# Side-chain swaps in a minibinder against a PBP-family protein

The target is a phospholipid-binding protein of the PBP family.

Target sequence: MAGIMLRSTAFTDHDQLPGRFGREDGNVSPPLEWSDVPESATELLLLVEDPDAGRSPFLHWLVTGISPTSGGVAEGAVPEGGREWPNGFGTTGWGGPHPPQGEEAHRYFFRLYALERPLDLAEAPQAADVHAALAGRELASGTLVGTYRR

Starting binder sequence: SEEEAALRELRRKVREARAEELRDLRAALREARARGASPEELEALRREDRNYYGYYKNYFIRRFERRFLGGRPIDESGL

The predicted pose of the binder on its target:
Amino acid sequence: MAGIMLRSTAFTDHDQLPGRFGREDGNVSPPLEWSDVPESATELLLLVEDPDAGRSPFLHWLVTGISPTSGGVAEGAVPEGGREWPNGFGTTGWGGPHPPQGEEAHRYFFRLYALERPLDLAEAPQAADVHAALAGRELASGTLVGTYRR
Amino acid sequence: SEEEAALRELRRKVREARAEELRDLRAALREARARGASPEELEALRREDRNYYGYYKNYFIRRFERRFLGGRPIDESGL
Repeated sequence: MAGIMLRSTAFTDHDQLPGRFGREDGNVSPPLEWSDVPESATELLLLVEDPDAGRSPFLHWLVTGISPTSGGVAEGAVPEGGREWPNGFGTTGWGGPHPPQGEEAHRYFFRLYALERPLDLAEAPQAADVHAALAGRELASGTLVGTYRR
Repeated sequence: SEEEAALRELRRKVREARAEELRDLRAALREARARGASPEELEALRREDRNYYGYYKNYFIRRFERRFLGGRPIDESGL
């Protein structure tokens, strides 16, 4: 089984996120492109998280129900068919990076999962809740990492 | 001791992060009021600010725990 190919036209894997995606300069979600989604998938789930923010990963963006044939999302848009969920800041959708000023860059993991059926998530799930719900259910996955400092 | 000095540094970093978030909150509230934001919108900004402060605080705390406590959690009540 091949993994999902996940990339962005705005940054390359492990490269720095442009400032407009951060909280202070625009708070705009990055553009993403994906391919190699299994034909059996009925939806995609997108999770963006910072695993080093505390004792557990911090949720920056959660979108479920994404069209498995959509191929990507434009900057600032919601993925086709997608439902955005509360992020760790308490807002809905993308909550951009705002790591402590003058400290080391944080890593932001963009994870895309192919599913045969929707996950059953409580309101305002944390990243750990999403991972627990995914256990053994993903058909394929892809990862893209961006960094950010200020 | 080295741990005591690091704890003082942690308290300083947490205080600085709070001060930064309060400056950001004041600016955001001022801008929102100028746009005619509702009381609900203003409260949402305050809630978001508290969550961002929590995010910074947890980052500094975890770094201290990893470096000085072998990953054991600290008692946060004094921070």

All structures and binding effects here are computed predictions, not measurements.

## Step 1: E to D at position 20, R to Y at position 47

Binder E20, in helix 1, forms a salt bridge with target R150, while binder R47, in helix 2, grazes target F89. Would this variant bind better or worse than the reference, here the starting design?

Result: Worse, by prediction. The variant cannot be placed reliably on the target. The shorter aspartate may reach R150 poorly, but either swap could be responsible.

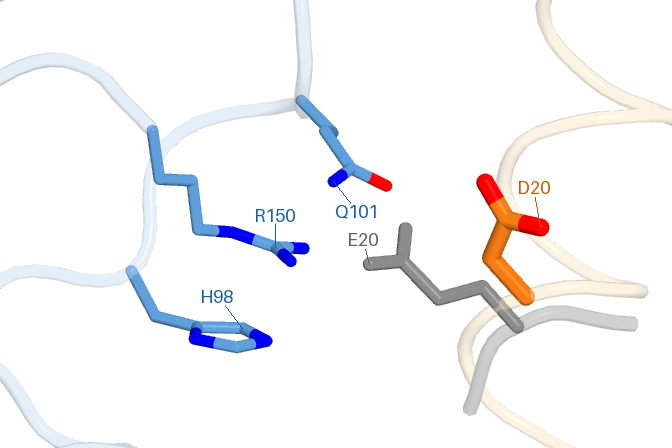
E to D at position 20 near target H98, Q101 and R150, with the old side chain gray, the new one orange and target residues blue. Here and below, any dashes link polar atoms that lie close in one sampled model; the description keeps to bonds found in a majority of the models.

## Step 2: Y to P at position 55, Y to Q at position 59

Binder Y55 hydrogen-bonds to target D50, H106 and Y108 and rests against A53, F58 and F89. Binder Y59, also in helix 2, lies against target P100, E103 and H106 and shares a backbone hydrogen bond with A53. Is binding preserved?

Result: No, predicted binding is reduced, and the pose is uncertain. Both rings are gone, and proline probably distorts the helix.

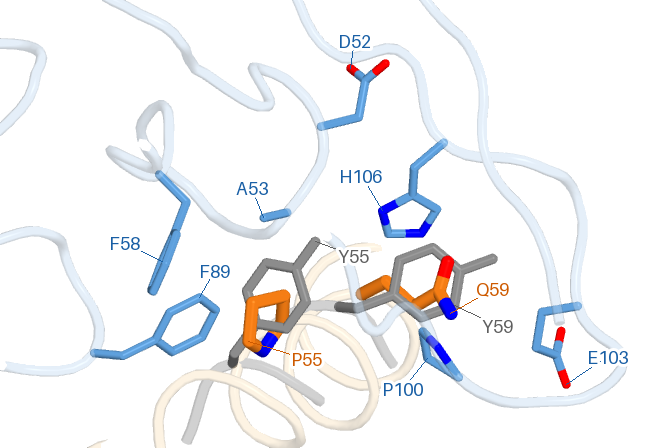
Y to P at position 55 and Y to Q at position 59, overlaid on the reference pose near target A53, F89 and H106.

## Step 3: Y to H at position 56

Binder Y56, in helix 2, hydrogen-bonds to target H98 and R150 and covers H98, P99 and P100. Does the variant bind more tightly than the reference?

Result: Yes, it is predicted to bind more tightly and becomes the reference. Histidine keeps only the bond to the H98 backbone and the P100 packing. The smaller ring may fit this loop more easily, though the contacts alone do not explain the gain.

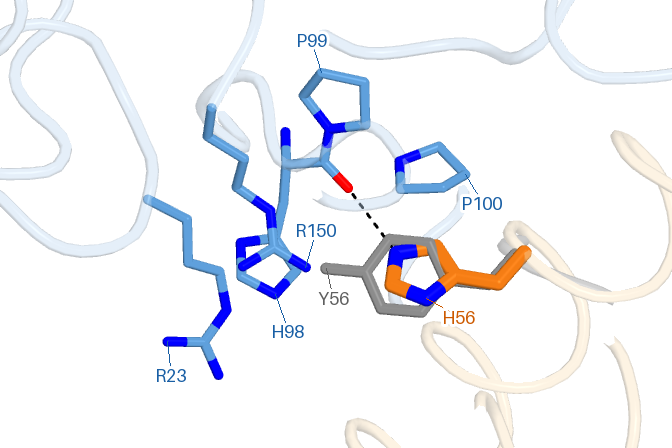
Y to H at position 56, beside target H98, P100 and R150.

## Step 4: E to Y at position 48, R to K at position 62

In helix 2, binder E48 leans on target T91, and binder R62 on target G54 and R55. Would these swaps help or hurt?

Result: They are predicted to hurt badly. No dependable pose emerges to show which is responsible.

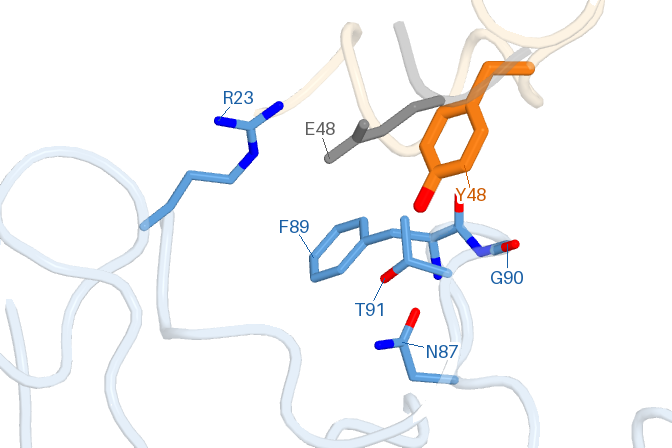
E to Y at position 48, overlaid on the reference pose near target F89 and T91.

## Step 5: E to T at position 20, H to N at position 56

Binder E20 pairs with target R150, and binder H56 meets target H98 and P100. Should we expect binding to stay intact or change?

Result: Expect a large change for the worse. The pose is unresolved, but losing the charge, the ring or both could explain it.

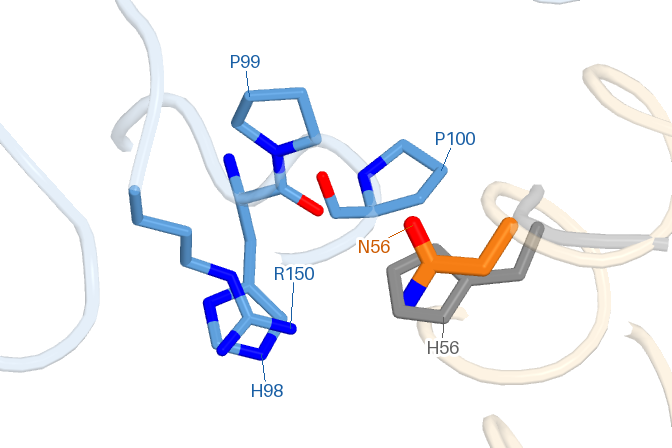
H to N at position 56, beside target H98, P99 and P100.

## Step 6: E to D at positions 20 and 21

In helix 1, binder E20 bridges to target R150, while binder E21 brushes target H98. Might this variant bind more poorly?

Result: Yes, poorer binding is expected. D21 still brushes H98, but D20 only grazes target Q101. Charge alone seems insufficient without the reach for a salt bridge.

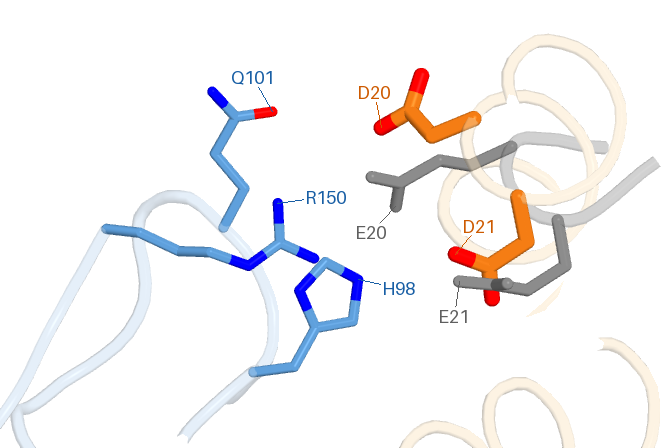
E to D at positions 20 and 21, near target H98, Q101 and R150.

## Step 7: E to D at position 76

Binder E76, in a loop, forms a salt bridge with target R55. Would the variant bind better or worse?

Result: Neither; the prediction is about the same, and the reference stays. D76 hardly reaches R55, while binder Y59 gains packing against target A53. This bridge appears dispensable.

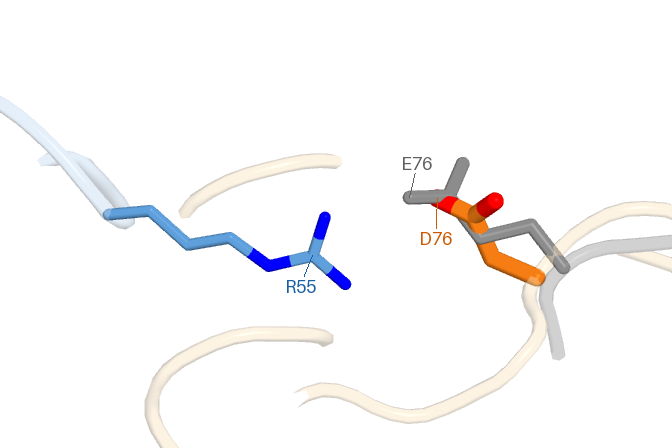
E to D at position 76, beside target R55.

## Step 8: D to Y at position 49, R to S at position 62

Binder D49, in helix 2, has no lasting target contact, and binder R62 rests on target G54 and R55. Is binding preserved?

Result: Preserved and greatly improved, by prediction, so both swaps enter the reference. Y49 hydrogen-bonds to target R23, and S62 keeps the G54 and R55 packing. Binder Y59 gains packing against target A53, while binder R63 loses its salt bridge to target E103. The new bond may help, as may removing a positive charge beside R55; this step cannot separate them.

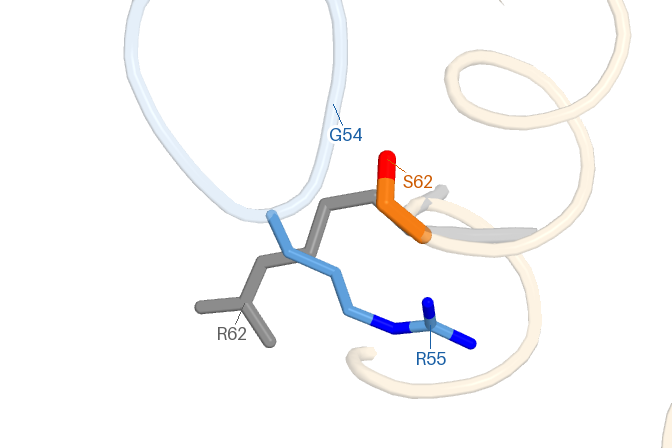
R to S at position 62, beside target G54 and R55.

## Step 9: Y to Q at position 49, N to H at position 51

Binder Y49 bonds to target R23. Binder N51 touches target F89 and hydrogen-bonds to its backbone. Does the variant bind more tightly?

Result: No, predicted binding is essentially unchanged, and the reference stays. Q49 keeps the R23 bond, suggesting that a ring is optional there. H51 retains packing without the backbone bond, and binder Y55 loses packing against target H98.

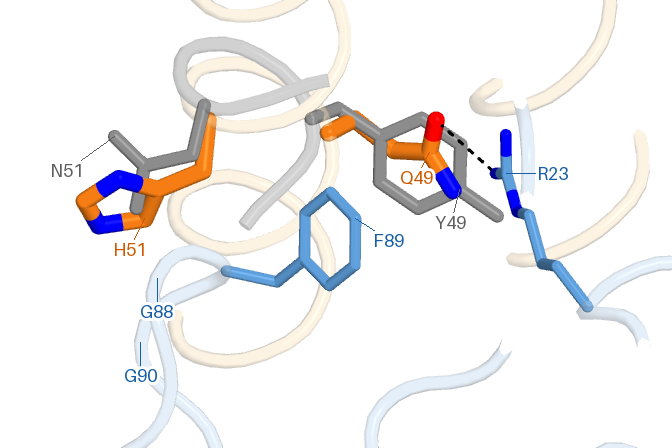
Y to Q at position 49 and N to H at position 51, near target R23 and F89.

## Step 10: Y to Q at position 59

Binder Y59 nestles among target A53, P100, E103 and H106, with a backbone bond to A53. Would this swap help or hurt?

Result: It is predicted to hurt greatly. Glutamine hydrogen-bonds to H106 but loses the backbone bond and E103 packing, and binder S62 leaves target R55. New links from binder Y55 and R63 to target H60 and E103, respectively, do not compensate. The broad ring probably seats the helix better.

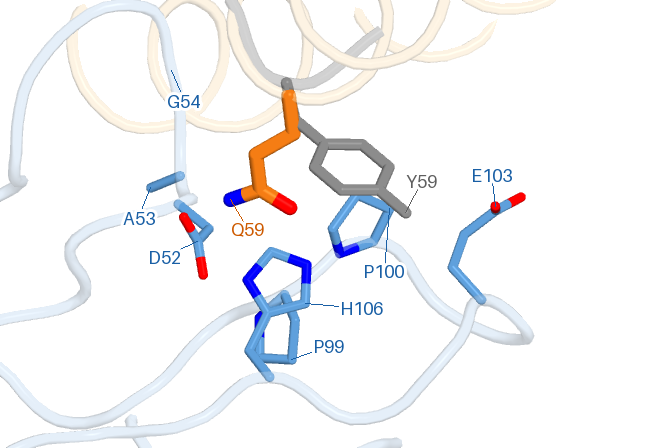
Y to Q at position 59, among target A53, P100, E103 and H106.

## Step 11: R to V at position 66

Binder R66, late in helix 2, just skims target G54. Should we expect binding to stay intact or change?

Result: Expect a change for the worse. Valine makes no lasting contact. So faint a lost touch explains little, but valine's poor helix-forming tendency may contribute.

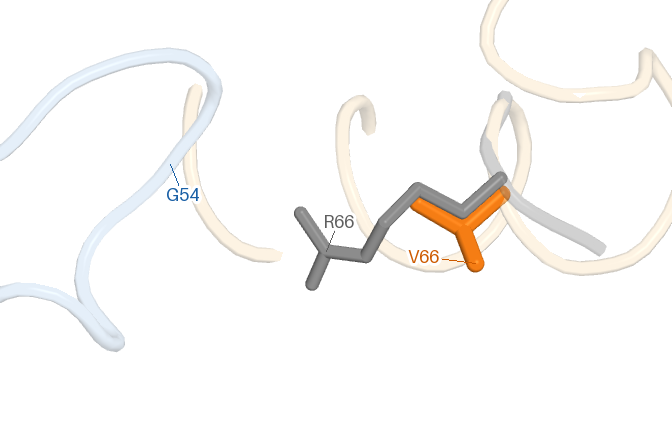
R to V at position 66, near target G54.

## Step 12: Y to G at position 59

Binder Y59 fills the space beside target A53, P100, E103 and H106. Might this variant bind more poorly?

Result: Yes, far poorer binding is expected, with no reliable pose. Glycine offers no side-chain packing and probably loosens the helix.

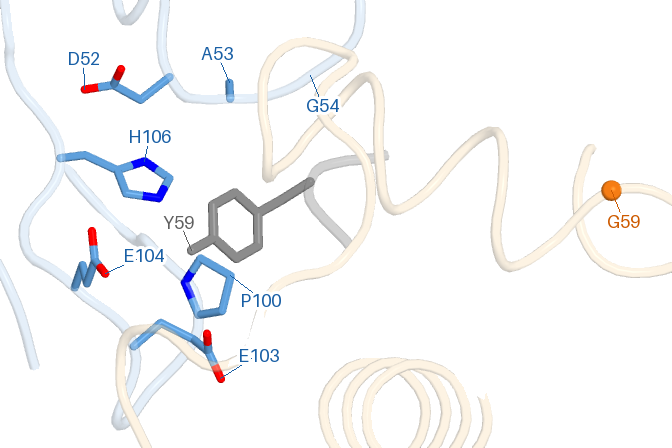
Y to G at position 59, overlaid on the reference pose near target A53, P100 and H106.

## Step 13: F to T at position 60, I to K at position 61

In helix 2, binder F60 presses against target P100 and E103, while binder I61 grazes target R55. Would the variant bind better or worse?

Result: Far worse, by prediction, and its placement is uncertain. Lost ring packing and a positive charge near R55 are both plausible causes.

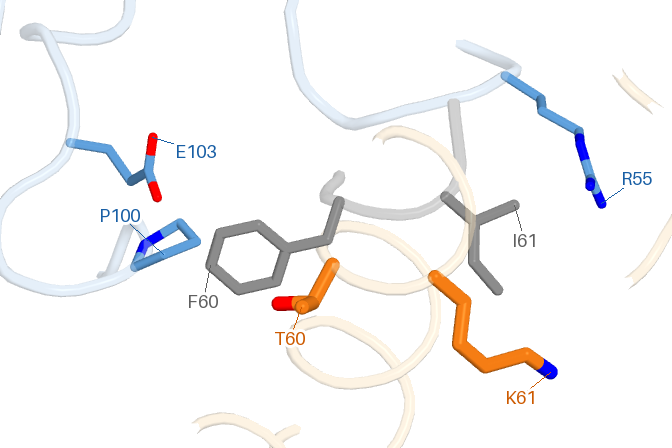
F to T at position 60 and I to K at position 61, near target R55, P100 and E103.

## Step 14: E to S at position 21

In the current reference, binder E21 hydrogen-bonds to target H98. Is binding preserved?

Result: Yes, predicted binding is essentially preserved, and the reference stays. Serine loses the contact, but binder Y52 shifts its hydrogen bond from target R23 to H98, and binder H56 gains packing against target P99. These adjustments may compensate.

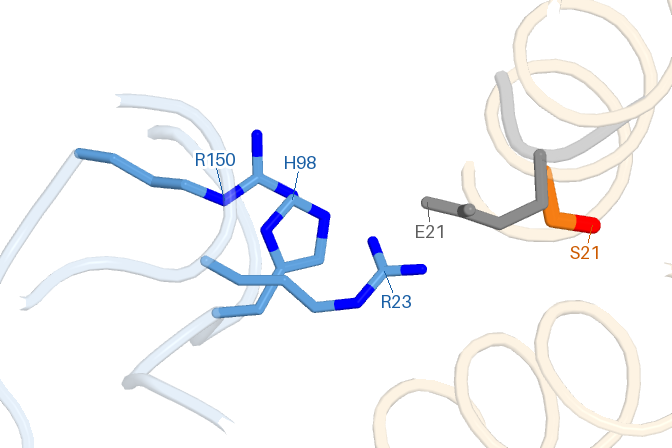
E to S at position 21, near target R23, H98 and R150.

## Step 15: F to L at position 60

Binder F60 lies against target P100 and E103. Does the variant bind more tightly?

Result: No; predicted binding is much weaker. Leucine keeps E103 but loses P100, and binder S62 leaves target R55, although binder K13 and R63 gain contacts with target E103. Aromatic rings stack well on proline, so hydrophobicity alone is probably insufficient.

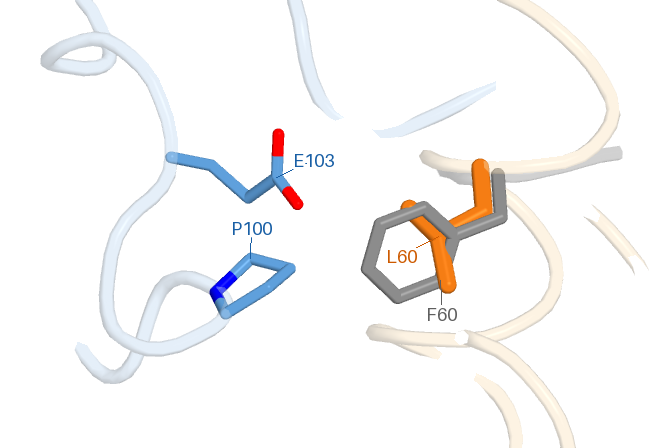
F to L at position 60, beside target P100 and E103.

## Step 16: Y to I at position 49

Binder Y49 hydrogen-bonds to target R23. Would this swap help or hurt?

Result: It is predicted to hurt severely. Isoleucine makes no stable contact, and binder Y52 also loses its R23 bond. Together with step 9, this suggests that position 49 needs a polar group able to reach the arginine.

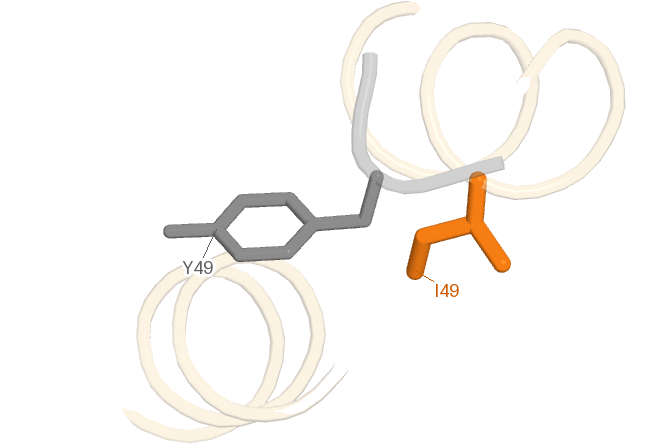
Y to I at position 49, with the old binder overlaid on the new pose and no target residue close enough to draw.

## Step 17: E to A at position 65

Binder E65, in helix 2, forms a salt bridge with target R55. Should we expect binding to stay intact or change?

Result: Expect it to weaken. Alanine loses the bridge, and binder S62 and E76 also lose their hold on R55. E65 may position that arginine for its other partners.

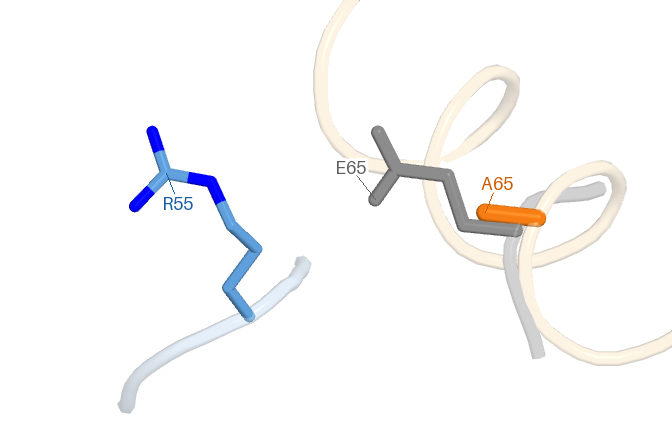
E to A at position 65, near target R55.

## Step 18: E to K at position 21, E to V at position 65

Binder E21 bonds to target H98, and binder E65 pairs with target R55. Might this variant bind more poorly?

Result: Yes, much poorer binding is expected, and no trustworthy pose emerges. Valine cannot form the salt bridge, and lysine may be repelled by target R23 and R150.

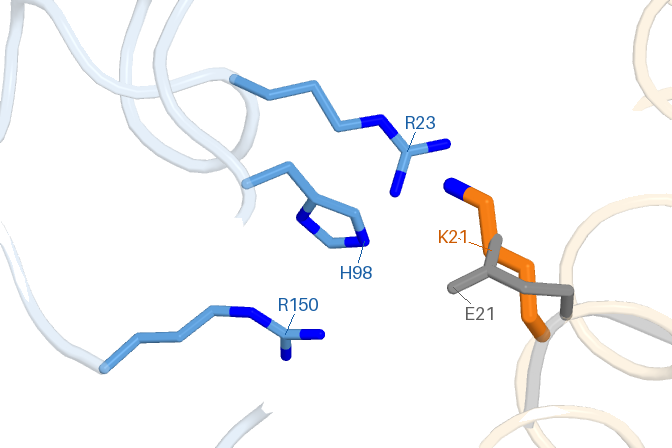
E to K at position 21, overlaid on the reference pose near target R23, H98 and R150.

## The best design

The step 8 variant ranks best, with predicted binding far better than the start. It carries D to Y at position 49, Y to H at position 56 and R to S at position 62.

Final sequence: SEEEAALRELRRKVREARAEELRDLRAALREARARGASPEELEALRREYRNYYGYHKNYFISRFERRFLGGRPIDESGL

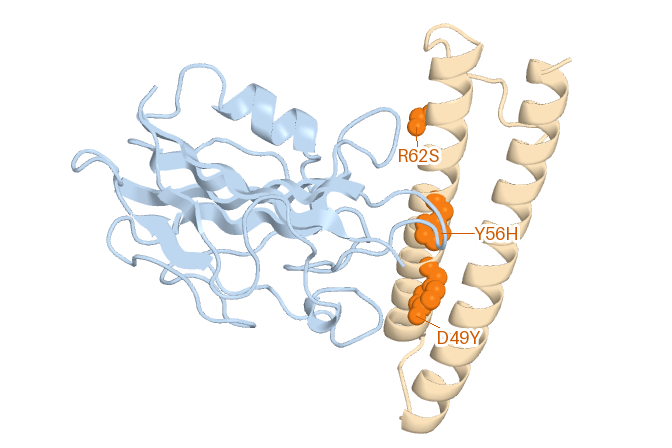
The final complex, with the target pale blue, the binder pale orange and side chains that differ from the start as orange spheres.

## What this target wants

The predictions favor an interface carried by binder helix 2. Y59 and F60 supply aromatic packing around target P100, where histidine suits binder position 56 better than tyrosine. Binder Y52 and Y55 also make extensive modelled contacts, though neither is swapped alone.

Around this core, the predictions favor partners for the target's arginines: a long hydrogen-bonding side chain at binder position 49 for R23, and glutamates at positions 20 and 65 for R150 and R55. Serine suffices at position 62 alongside Y49, while position 21 tolerates serine and position 76 aspartate.

They disfavor removing the binder's rings at 59 or 60, placing isoleucine at 49, shortening E20, neutralizing E65, and introducing poor helix formers such as proline at 55 or valine at 66.